Researcher: An exposed tryptophan marks this site on a DUF11 domain-containing protein from Moraxella, and the binder is an antibody Fv.

Target: MTVSPPQTPQQGSSAGIWSVVNAFIVQNINGQETLTPINADTTVKSGDTLEYQGLFTNNSPERVRSMEVTLSIADGLVLVGGIHPKFPHATIDGSRFTRSPIRANIGGQVQELPLSDYKALRWTLEDIGIGGTSVVKYRARLK

Starting binder: VH: EVQLQQSGAELVKPGASVKLSCTASGFTITDYLIHWVKQRPEQGLEWIGRIYPARGSTKYDPKFQGKATITADTSSNSAYLQLSSLTSEDTAVYYCSRTKDHPGLAYWGQGTLVTVSA VL: DIQMTQSPSSLSASLGGKVTITCKASQDIFILLAWYQHKPGKGPRLLIHYASTLEPGIPSRFSGSGSGRDYSFSISNLEPEDIATYYCLQELSGRTFGGGTKLEIK

The predicted pose of the binder on its target:
């Protein structure tokens, strides 16, 4: 089973913003985590943990004060953690975004929803200096 | 074809200043960051700083604050590195460089040797 | 500022062999790391960016890996043209080269 990296949900409005989403297999080798890049020839198996990293480089003449980025969690993947920066907005229905952790009333008690319910993450990246790179990331498990 | 053509070697005295040039062809320097790198055989490579020529905005490694001044002239499609108060530690090859479609320094000039000698 | 610690400072290896060079950053640099080859009398040559992505035209016997603070670079099937000094470069904030590794063939 092969899983392609999720795509950035929009083209940047500035010609000077470079973006890429990279995907990795998270492996534990002798007690050390190792990230192995996923490319067209990589096989990913059910139960593997993947890390997705969005990299956004400001190659424009001005500091970027604020920009919003959204990464979808592809069908067949379940969000498990590794979220950076912390506390993005997230959606469970694909449309309404709420600051994570998302809470709901379940059986008369307010509880955090499991990460497995999340369908996309949205960050507001602030203060990206000229030539600077900002990073977002998450980890998901292949079902 | 992307090229960065650097000015010729310099032989200069301690205490003087020197201004090195880096002229771009095959692209317009206002579209990219231009970086400067110092190379001494025993000290390796050191990043000096960079300029965004469209705005003239610069950033320097702290080691080169007060030593280096990076400028650009968009009409000549060129960037410059000025080194002041030269000492023997400034004897080096100096490179200009440009990014590609990622932050890596992919295109390099041929280098300019600066020799500081009494 | 981000410090880069590169090891070893020099290496001796046999033709056809394999070598590995490491770089450790003072903080997480999120794979924003490049590897360069530098030969006397020539400008540096970019080999790898984003820690593991080979530049066009670079032979596949060059490889890179790593994440967080810890990165490595390997050359397999060593050839005489691989005699050079190799550097890592962090690209997250400003730029910081590692101290370099001189590779010699014995």
């Amino acid at each position: 089973m092969t899983v392609s990296p999720p795509q950035t949900p929009q083209q940047g409005s500035s010609a000077g913003i470079w973006s890429v989403v990279n995907a990795f297999i998270v492996q534990n080798i002798n007690g050390q985590e190792t990230l192995t890049p996923i490319n067209a020839d990589t096989t990913v198996k059910s139960g593997d943990t993947l890390e997705y990293q969005g990299l956004f480089t400001n190659n424009s003449p001005e500091r970027v004060r604020s920009m919003e980025v959204t990464l979808s969690i592809a069908d067949g993947l379940v969000l498990v953690g590794g979220i950076h920066p912390k506390f993005p907005h997230a959606t469970i229905d694909g449309s309404r975004f709420t600051r994570s952790p998302i809470r709901a009333n379940i059986g008369g008690q307010v509880q955090e929803l499991p990460l497995s319910d999340y369908k996309a993450l949205r960050w507001t990246l602030e203060d990206i200096g000229i030539g600077g790179t900002s990073v977002v990331k998450y980890r998901a498990r292949l079902k | 074809e992307v090229q960065l053509q650097q000015s010729g070697a310099e032989l200069v005295k301690p205490g003087a200043s020197v201004k090195l040039s880096c002229t771009a062809s095959g692209f317009t320097i206002t579209d990219y960051l231009i970086h400067w790198v110092k190379q001494r055989p025993e000290q390796g490579l050191e990043w000096i700083g960079r300029i965004y020529p469209a705005r003239g905005s610069t950033k320097y490694d702290p080691k080169f604050q007060g030593k280096a001044t990076i400028t650009a002239d968009t009409s000549s499609n060129s960037a410059y590195l000025q080194l002041s108060s030269l000492t023997s530690e400034d004897t080096a090859v100096y490179y200009c460089s440009r990014t590609k479609d990622h932050p890596g320094l992919a295109y390099w000039g041929q280098g300019t040797l600066v020799t500081v000698s009494a | 500022d981000i410090q880069m610690t590169q090891s070893p400072s020099s290496l001796s290896a046999s033709l056809g062999g394999k070598v590995t060079i490491t770089c450790k950053a003072s903080q997480d640099i999120f794979i924003l790391l490049a590897w360069y080859q530098h030969k006397p009398g020539k400008g540096p040559r970019l080999l790898i960016h984003y820690a593991s992505t080979l530049e066009p035209g670079i032979p596949s016997r060059f490889s890179g890996s790593g994440s967080g603070r810890d990165y490595s670079f390997s050359i397999s099937n060593l050839e005489p043209e691989d005699i050079a000094t190799y550097y890592c470069l962090q690209e997250l904030s400003g730029r910081t080269f590692g101290g370099g590794t001189k590779l010699e063939i014995k």

Modeller: The structures and binding effects here are all computed, not measured. H: and L: mark the binder's heavy and light chains, and target residues have no prefix. Numbering runs sequentially along each chain.

Researcher: How does H:Y52→F/H:S57→Y/H:T99→P compare with the starting binder in affinity?

Modeller: It is predicted to outperform it, and becomes the parent sequence. In CDR-H2, H:F52 sheds a hydroxyl, keeps S60, P61 and I130, and adds N59. H:Y57 rests against I130, which serine only grazed. In CDR-H3, proline meets the tryptophan, W18, as threonine did. Better coverage of nonpolar surface may help, but no single replacement can take the credit.

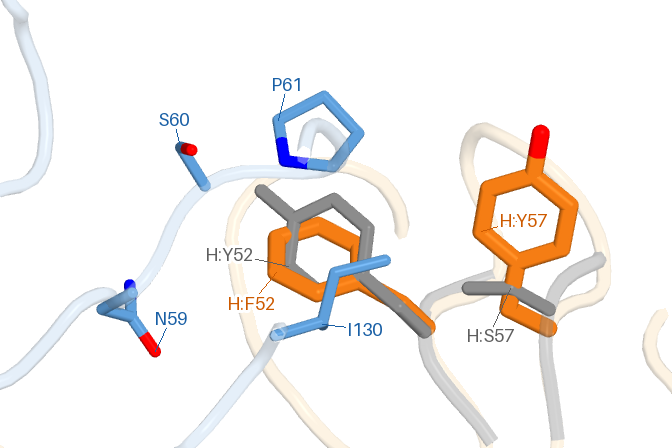
H:Y52→F/H:S57→Y beside N59, S60, P61 and I130, with old side chains gray, new ones orange and target residues blue. Here and below, any dashes link polar atoms that lie close in one sampled model; the discussion ignores those that don't recur across predictions.

Researcher: Is L:I31→L an improvement or a regression?

Modeller: A large predicted regression. This CDR-L1 residue keeps F24 but trades N22 and L55 for L35 and Q53. The side chains are isomers, so isoleucine's branching near the backbone probably fits these strands better.

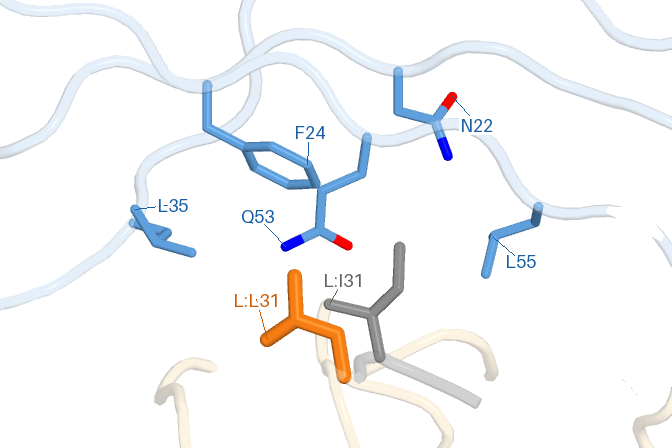
L:I31→L among N22, F24, L35, Q53 and L55.

Researcher: True or false: H:F52→Q/H:R55→L/L:L32→I would favor binding.

Modeller: False; it is expected to disfavor binding strongly. No reliable pose emerges. In the parent sequence, H:F52 covers the loop around P61, H:R55 forms a salt bridge with E62, and L:L32 meets L55 and T133. Losing the ring, the charge or leucine's shape could each matter.

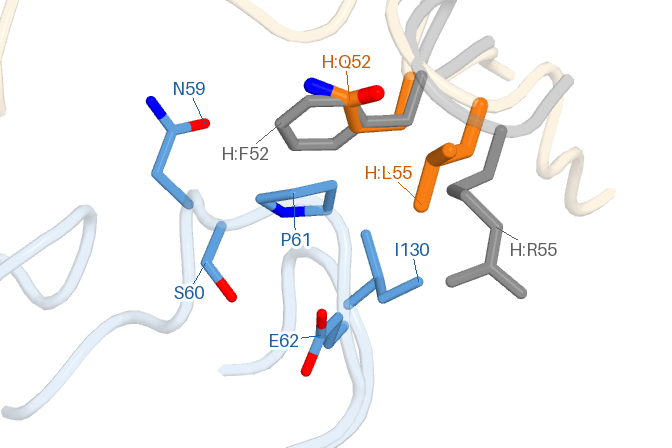
H:F52→Q/H:R55→L near P61, E62 and I130.

Researcher: After L:E91→V, does the binder attach better?

Modeller: No, about as before in the prediction, so glutamate stays. It has no stable target contact from CDR-L3, and valine only brushes T133. Elsewhere, H:Y57 gains P61 while H:P103 loses T57.

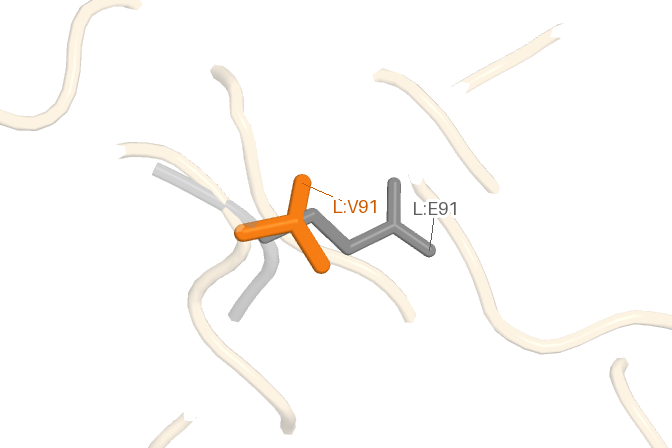
L:E91→V, with no target residue close enough to draw.

Researcher: How does H:Y32→H/L:F30→Y/L:L92→F compare with the parent sequence?

Modeller: Its computed binding is better, and all three replacements carry forward. L:Y30 keeps V135 and adds Q53 and L55. L:F92 lies against T133 and V135, where leucine only skimmed T133. In CDR-H1, histidine gives up tyrosine's contact with W18, but H:P103 now meets that ring and H:D101 makes a backbone hydrogen bond to W18. Broader aromatic coverage of the strands may outweigh the losses, which include H:D31's hydrogen bond to N59.

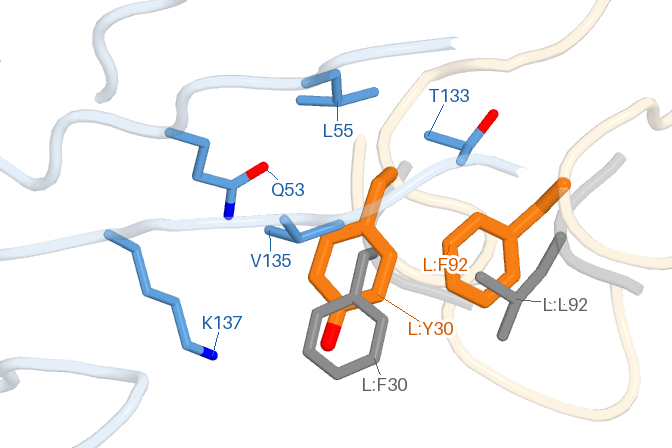
L:F30→Y/L:L92→F with Q53, L55, T133, V135 and K137.

Researcher: Is H:F52→Y/L:Y30→P/L:Y50→S a step forward or back?

Modeller: A long step back in predicted binding. The mutant has no dependable pose. It removes the L:Y30 ring from Q53, L55 and V135 and the L:Y50 ring from Q11 and V20. That plausibly costs more than restoring the original H:Y52.

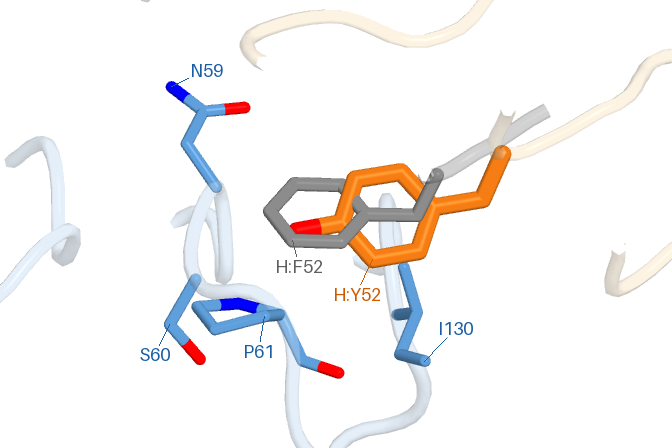
H:F52→Y beside N59, S60, P61 and I130.

Researcher: True or false: H:F52→M/L:Y50→E/L:E91→Q would favor binding.

Modeller: False; modelled binding is far worse. Two contacting rings give way to flexible chains, one of them charged where tyrosine met nonpolar V20. That may be the cause, since L:E91 had no firm contact to lose, but the mutant cannot be placed with confidence.

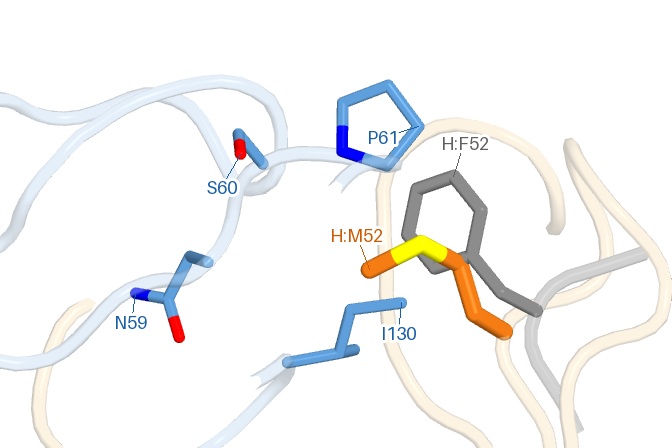
H:F52→M beside N59, S60, P61 and I130.

Researcher: Does H:P99→I/L:T53→D/L:F92→L attach better?

Modeller: No, it is predicted to attach much less well. With its pose unresolved, the old contacts are the only clues: H:P99 against W18, L:T53 hydrogen-bonded to Q11, and L:F92 across T133 and V135. Any of these could be disrupted.

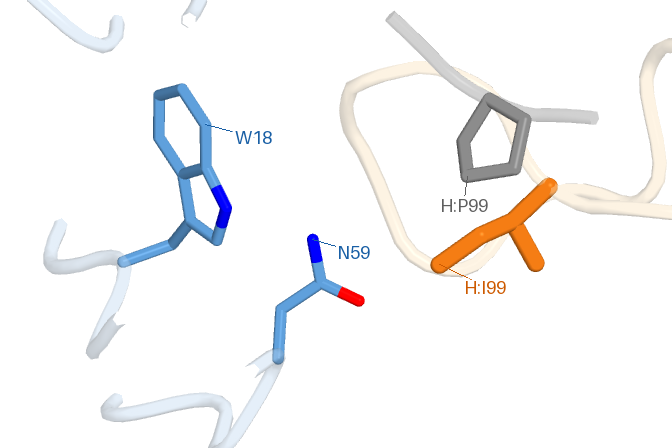
H:P99→I near W18 and N59.

Researcher: How does L:R95→D compare in affinity?

Modeller: It is predicted to outperform the parent sequence, and is kept. Neither side chain at this CDR-L3 position holds a target contact, so direct contacts don't explain it. H:R50 gains G131, and H:A54 and H:R55 gain P61, suggesting that the charge reversal helps seat CDR-H2 indirectly.

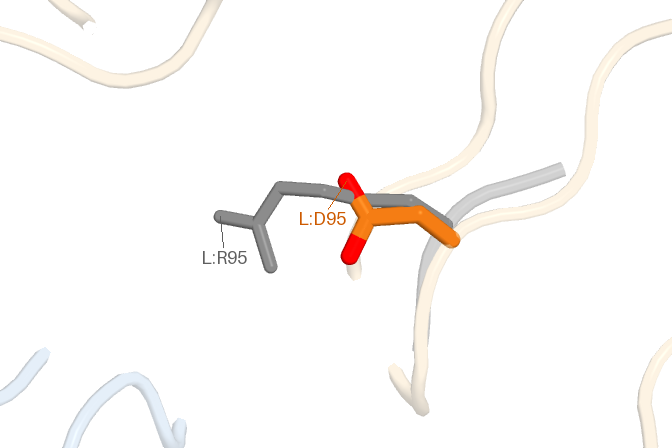
L:R95→D, with no target residue near enough to show.

Researcher: Is H:P99→L/H:D101→L/H:H102→L an improvement or a regression?

Modeller: A severe regression, as computed. H:P99 sat against W18, which the other two only grazed, and the mutant finds no convincing pose. The leucines may cost CDR-H3 a shape that added hydrophobicity cannot make up for.

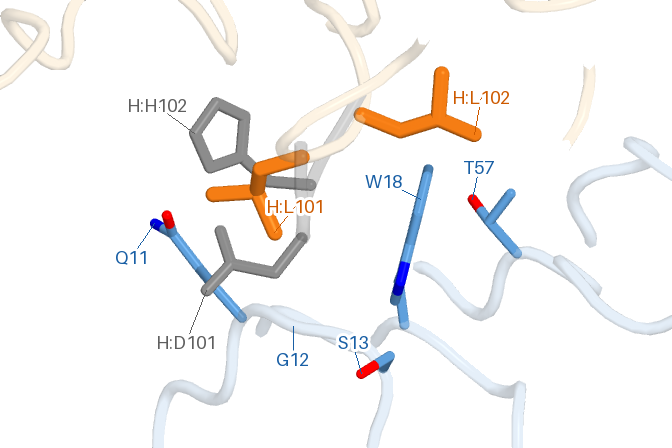
H:D101→L/H:H102→L laid onto the parent sequence's pose, near Q11, S13 and W18.

Researcher: True or false: H:Y57→W/H:P99→L/H:P103→M would favor binding.

Modeller: False; predicted binding falls sharply. The binder sits differently, with H:W57 on G16, N59, S60 and P61 instead of I130. Both prolines met W18, whereas H:L99 has no lasting contact and H:M103 only skims T57 and T133. The new contacts apparently don't repay those losses.

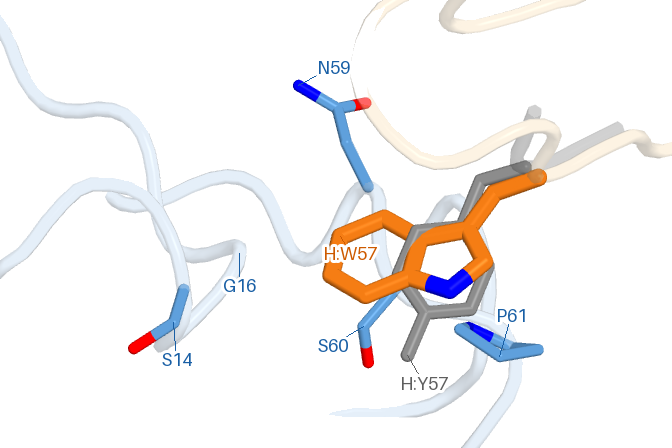
H:Y57→W near G16, N59, S60 and P61, with the old binder laid onto the new pose.

Researcher: Does the binder hold on better after H:D101→E/L:Y50→V/L:T53→E?

Modeller: No, far less well in the model. Both glutamates stay peripheral, like the residues they replace. In CDR-L2, L:V50 meets W18 instead of Q11 and V20, while H:P99 loses W18 and H:A54 and H:R55 lose P61. The missing ring is a plausible cause, though it isn't isolated.

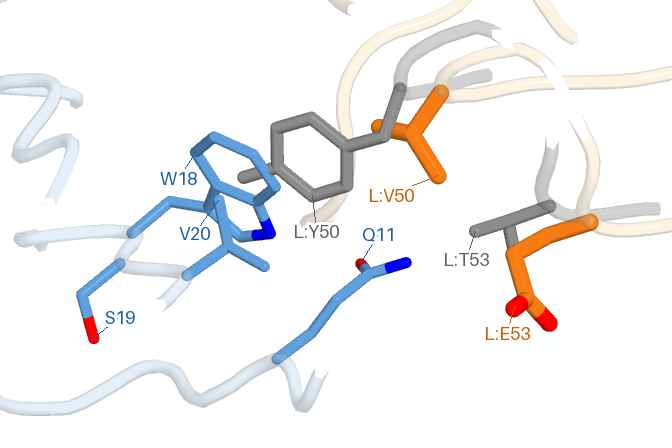
L:Y50→V/L:T53→E near Q11, W18, S19 and V20.

Researcher: How does H:R55→Y measure up to the parent sequence?

Modeller: It falls far short in predicted affinity. Tyrosine still meets P61 but cannot form the salt bridge with E62, so the charge probably matters. Further away, L:H49 and L:Y50 also lose Q11.

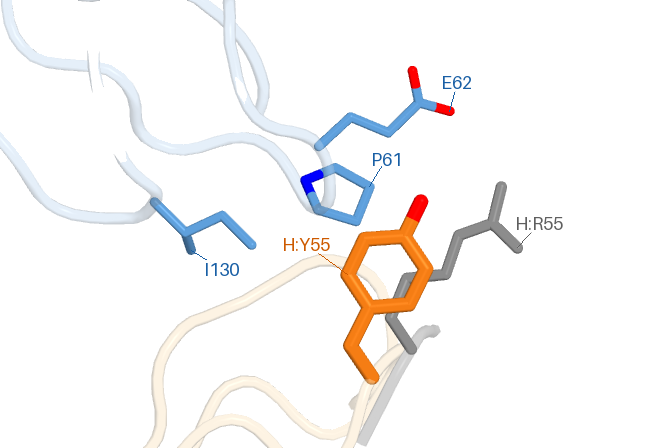
H:R55→Y with P61, E62 and I130.

Researcher: Is H:P103→I a gain or a loss?

Modeller: A large predicted loss. Proline rested on W18, and isoleucine yields no trustworthy pose. Both are nonpolar, which points to proline's compact ring or its restraint of the CDR-H3 backbone.

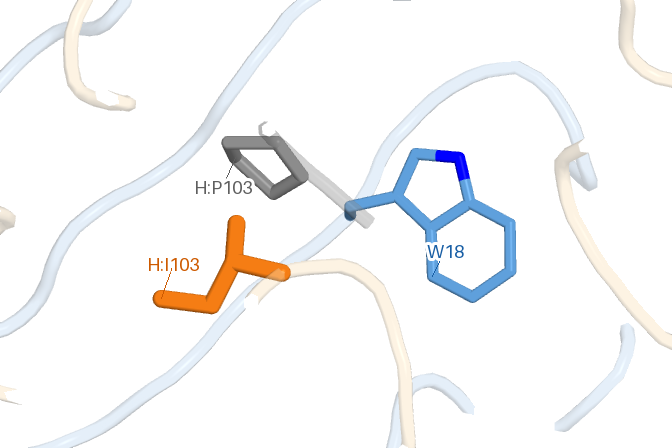
H:P103→I beside W18.

Researcher: True or false: H:F52→L would favor binding.

Modeller: False; it is expected to disfavor it. Leucine keeps P61 and I130 but loses N59 and S60, and its CDR-H2 neighbors lose packing on G131 and P61. A flat ring seems to span these loops better.

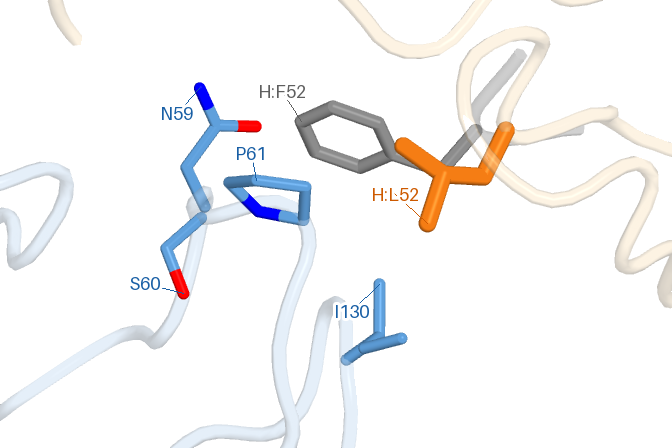
H:F52→L beside N59, S60, P61 and I130.

Researcher: Does H:F52→Y/H:Y57→S/H:P99→D attach better?

Modeller: No, its computed binding is much weaker. The two reversions give up N59 and most of H:Y57's contact with I130. H:D99 still meets W18, but a carboxylate probably suits that aromatic surface poorly. Their separate effects are unknown.

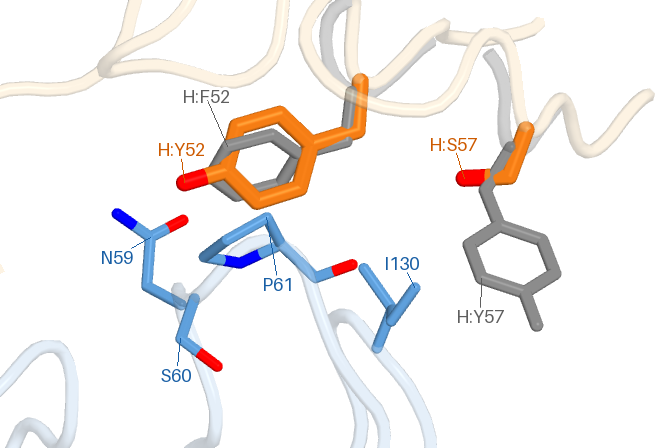
H:F52→Y/H:Y57→S beside N59, S60, P61 and I130.

Researcher: Which design is best overall?

Modeller: The one carrying H:Y32→H/H:Y52→F/H:S57→Y/H:T99→P and L:F30→Y/L:L92→F/L:R95→D. It is predicted to bind far better than the start, with moderate confidence in its interface.

Its sequence: VH: EVQLQQSGAELVKPGASVKLSCTASGFTITDHLIHWVKQRPEQGLEWIGRIFPARGYTKYDPKFQGKATITADTSSNSAYLQLSSLTSEDTAVYYCSRPKDHPGLAYWGQGTLVTVSA VL: DIQMTQSPSSLSASLGGKVTITCKASQDIYILLAWYQHKPGKGPRLLIHYASTLEPGIPSRFSGSGSGRDYSFSISNLEPEDIATYYCLQEFSGDTFGGGTKLEIK

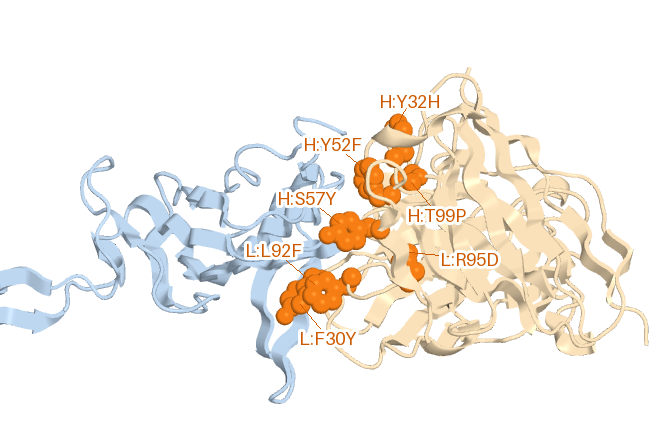
The final complex, with the target pale blue, the binder pale orange and side chains that differ from the start as orange spheres.

Researcher: What does this target want from a binder?

Modeller: The predictions favor prolines at H:99 and H:103 against W18, aromatic rings at H:52 and H:57 over the P61 and I130 loops, and a positive H:R55 beside E62. Across the strands, they favor branched L:I31 on N22 and F24, with rings at L:30 on L55 and V135, L:50 on V20, and L:92 on T133 and V135. Away from direct contact, they prefer aspartate to arginine at L:95.

Single replacements support the choices at H:52, H:55, H:103, L:31 and L:95, while the rest are inferred from combined mutants. The predictions argue against removing the CDR-H3 prolines, stripping those rings, breaking the salt bridge, or treating similar hydrophobic side chains as interchangeable.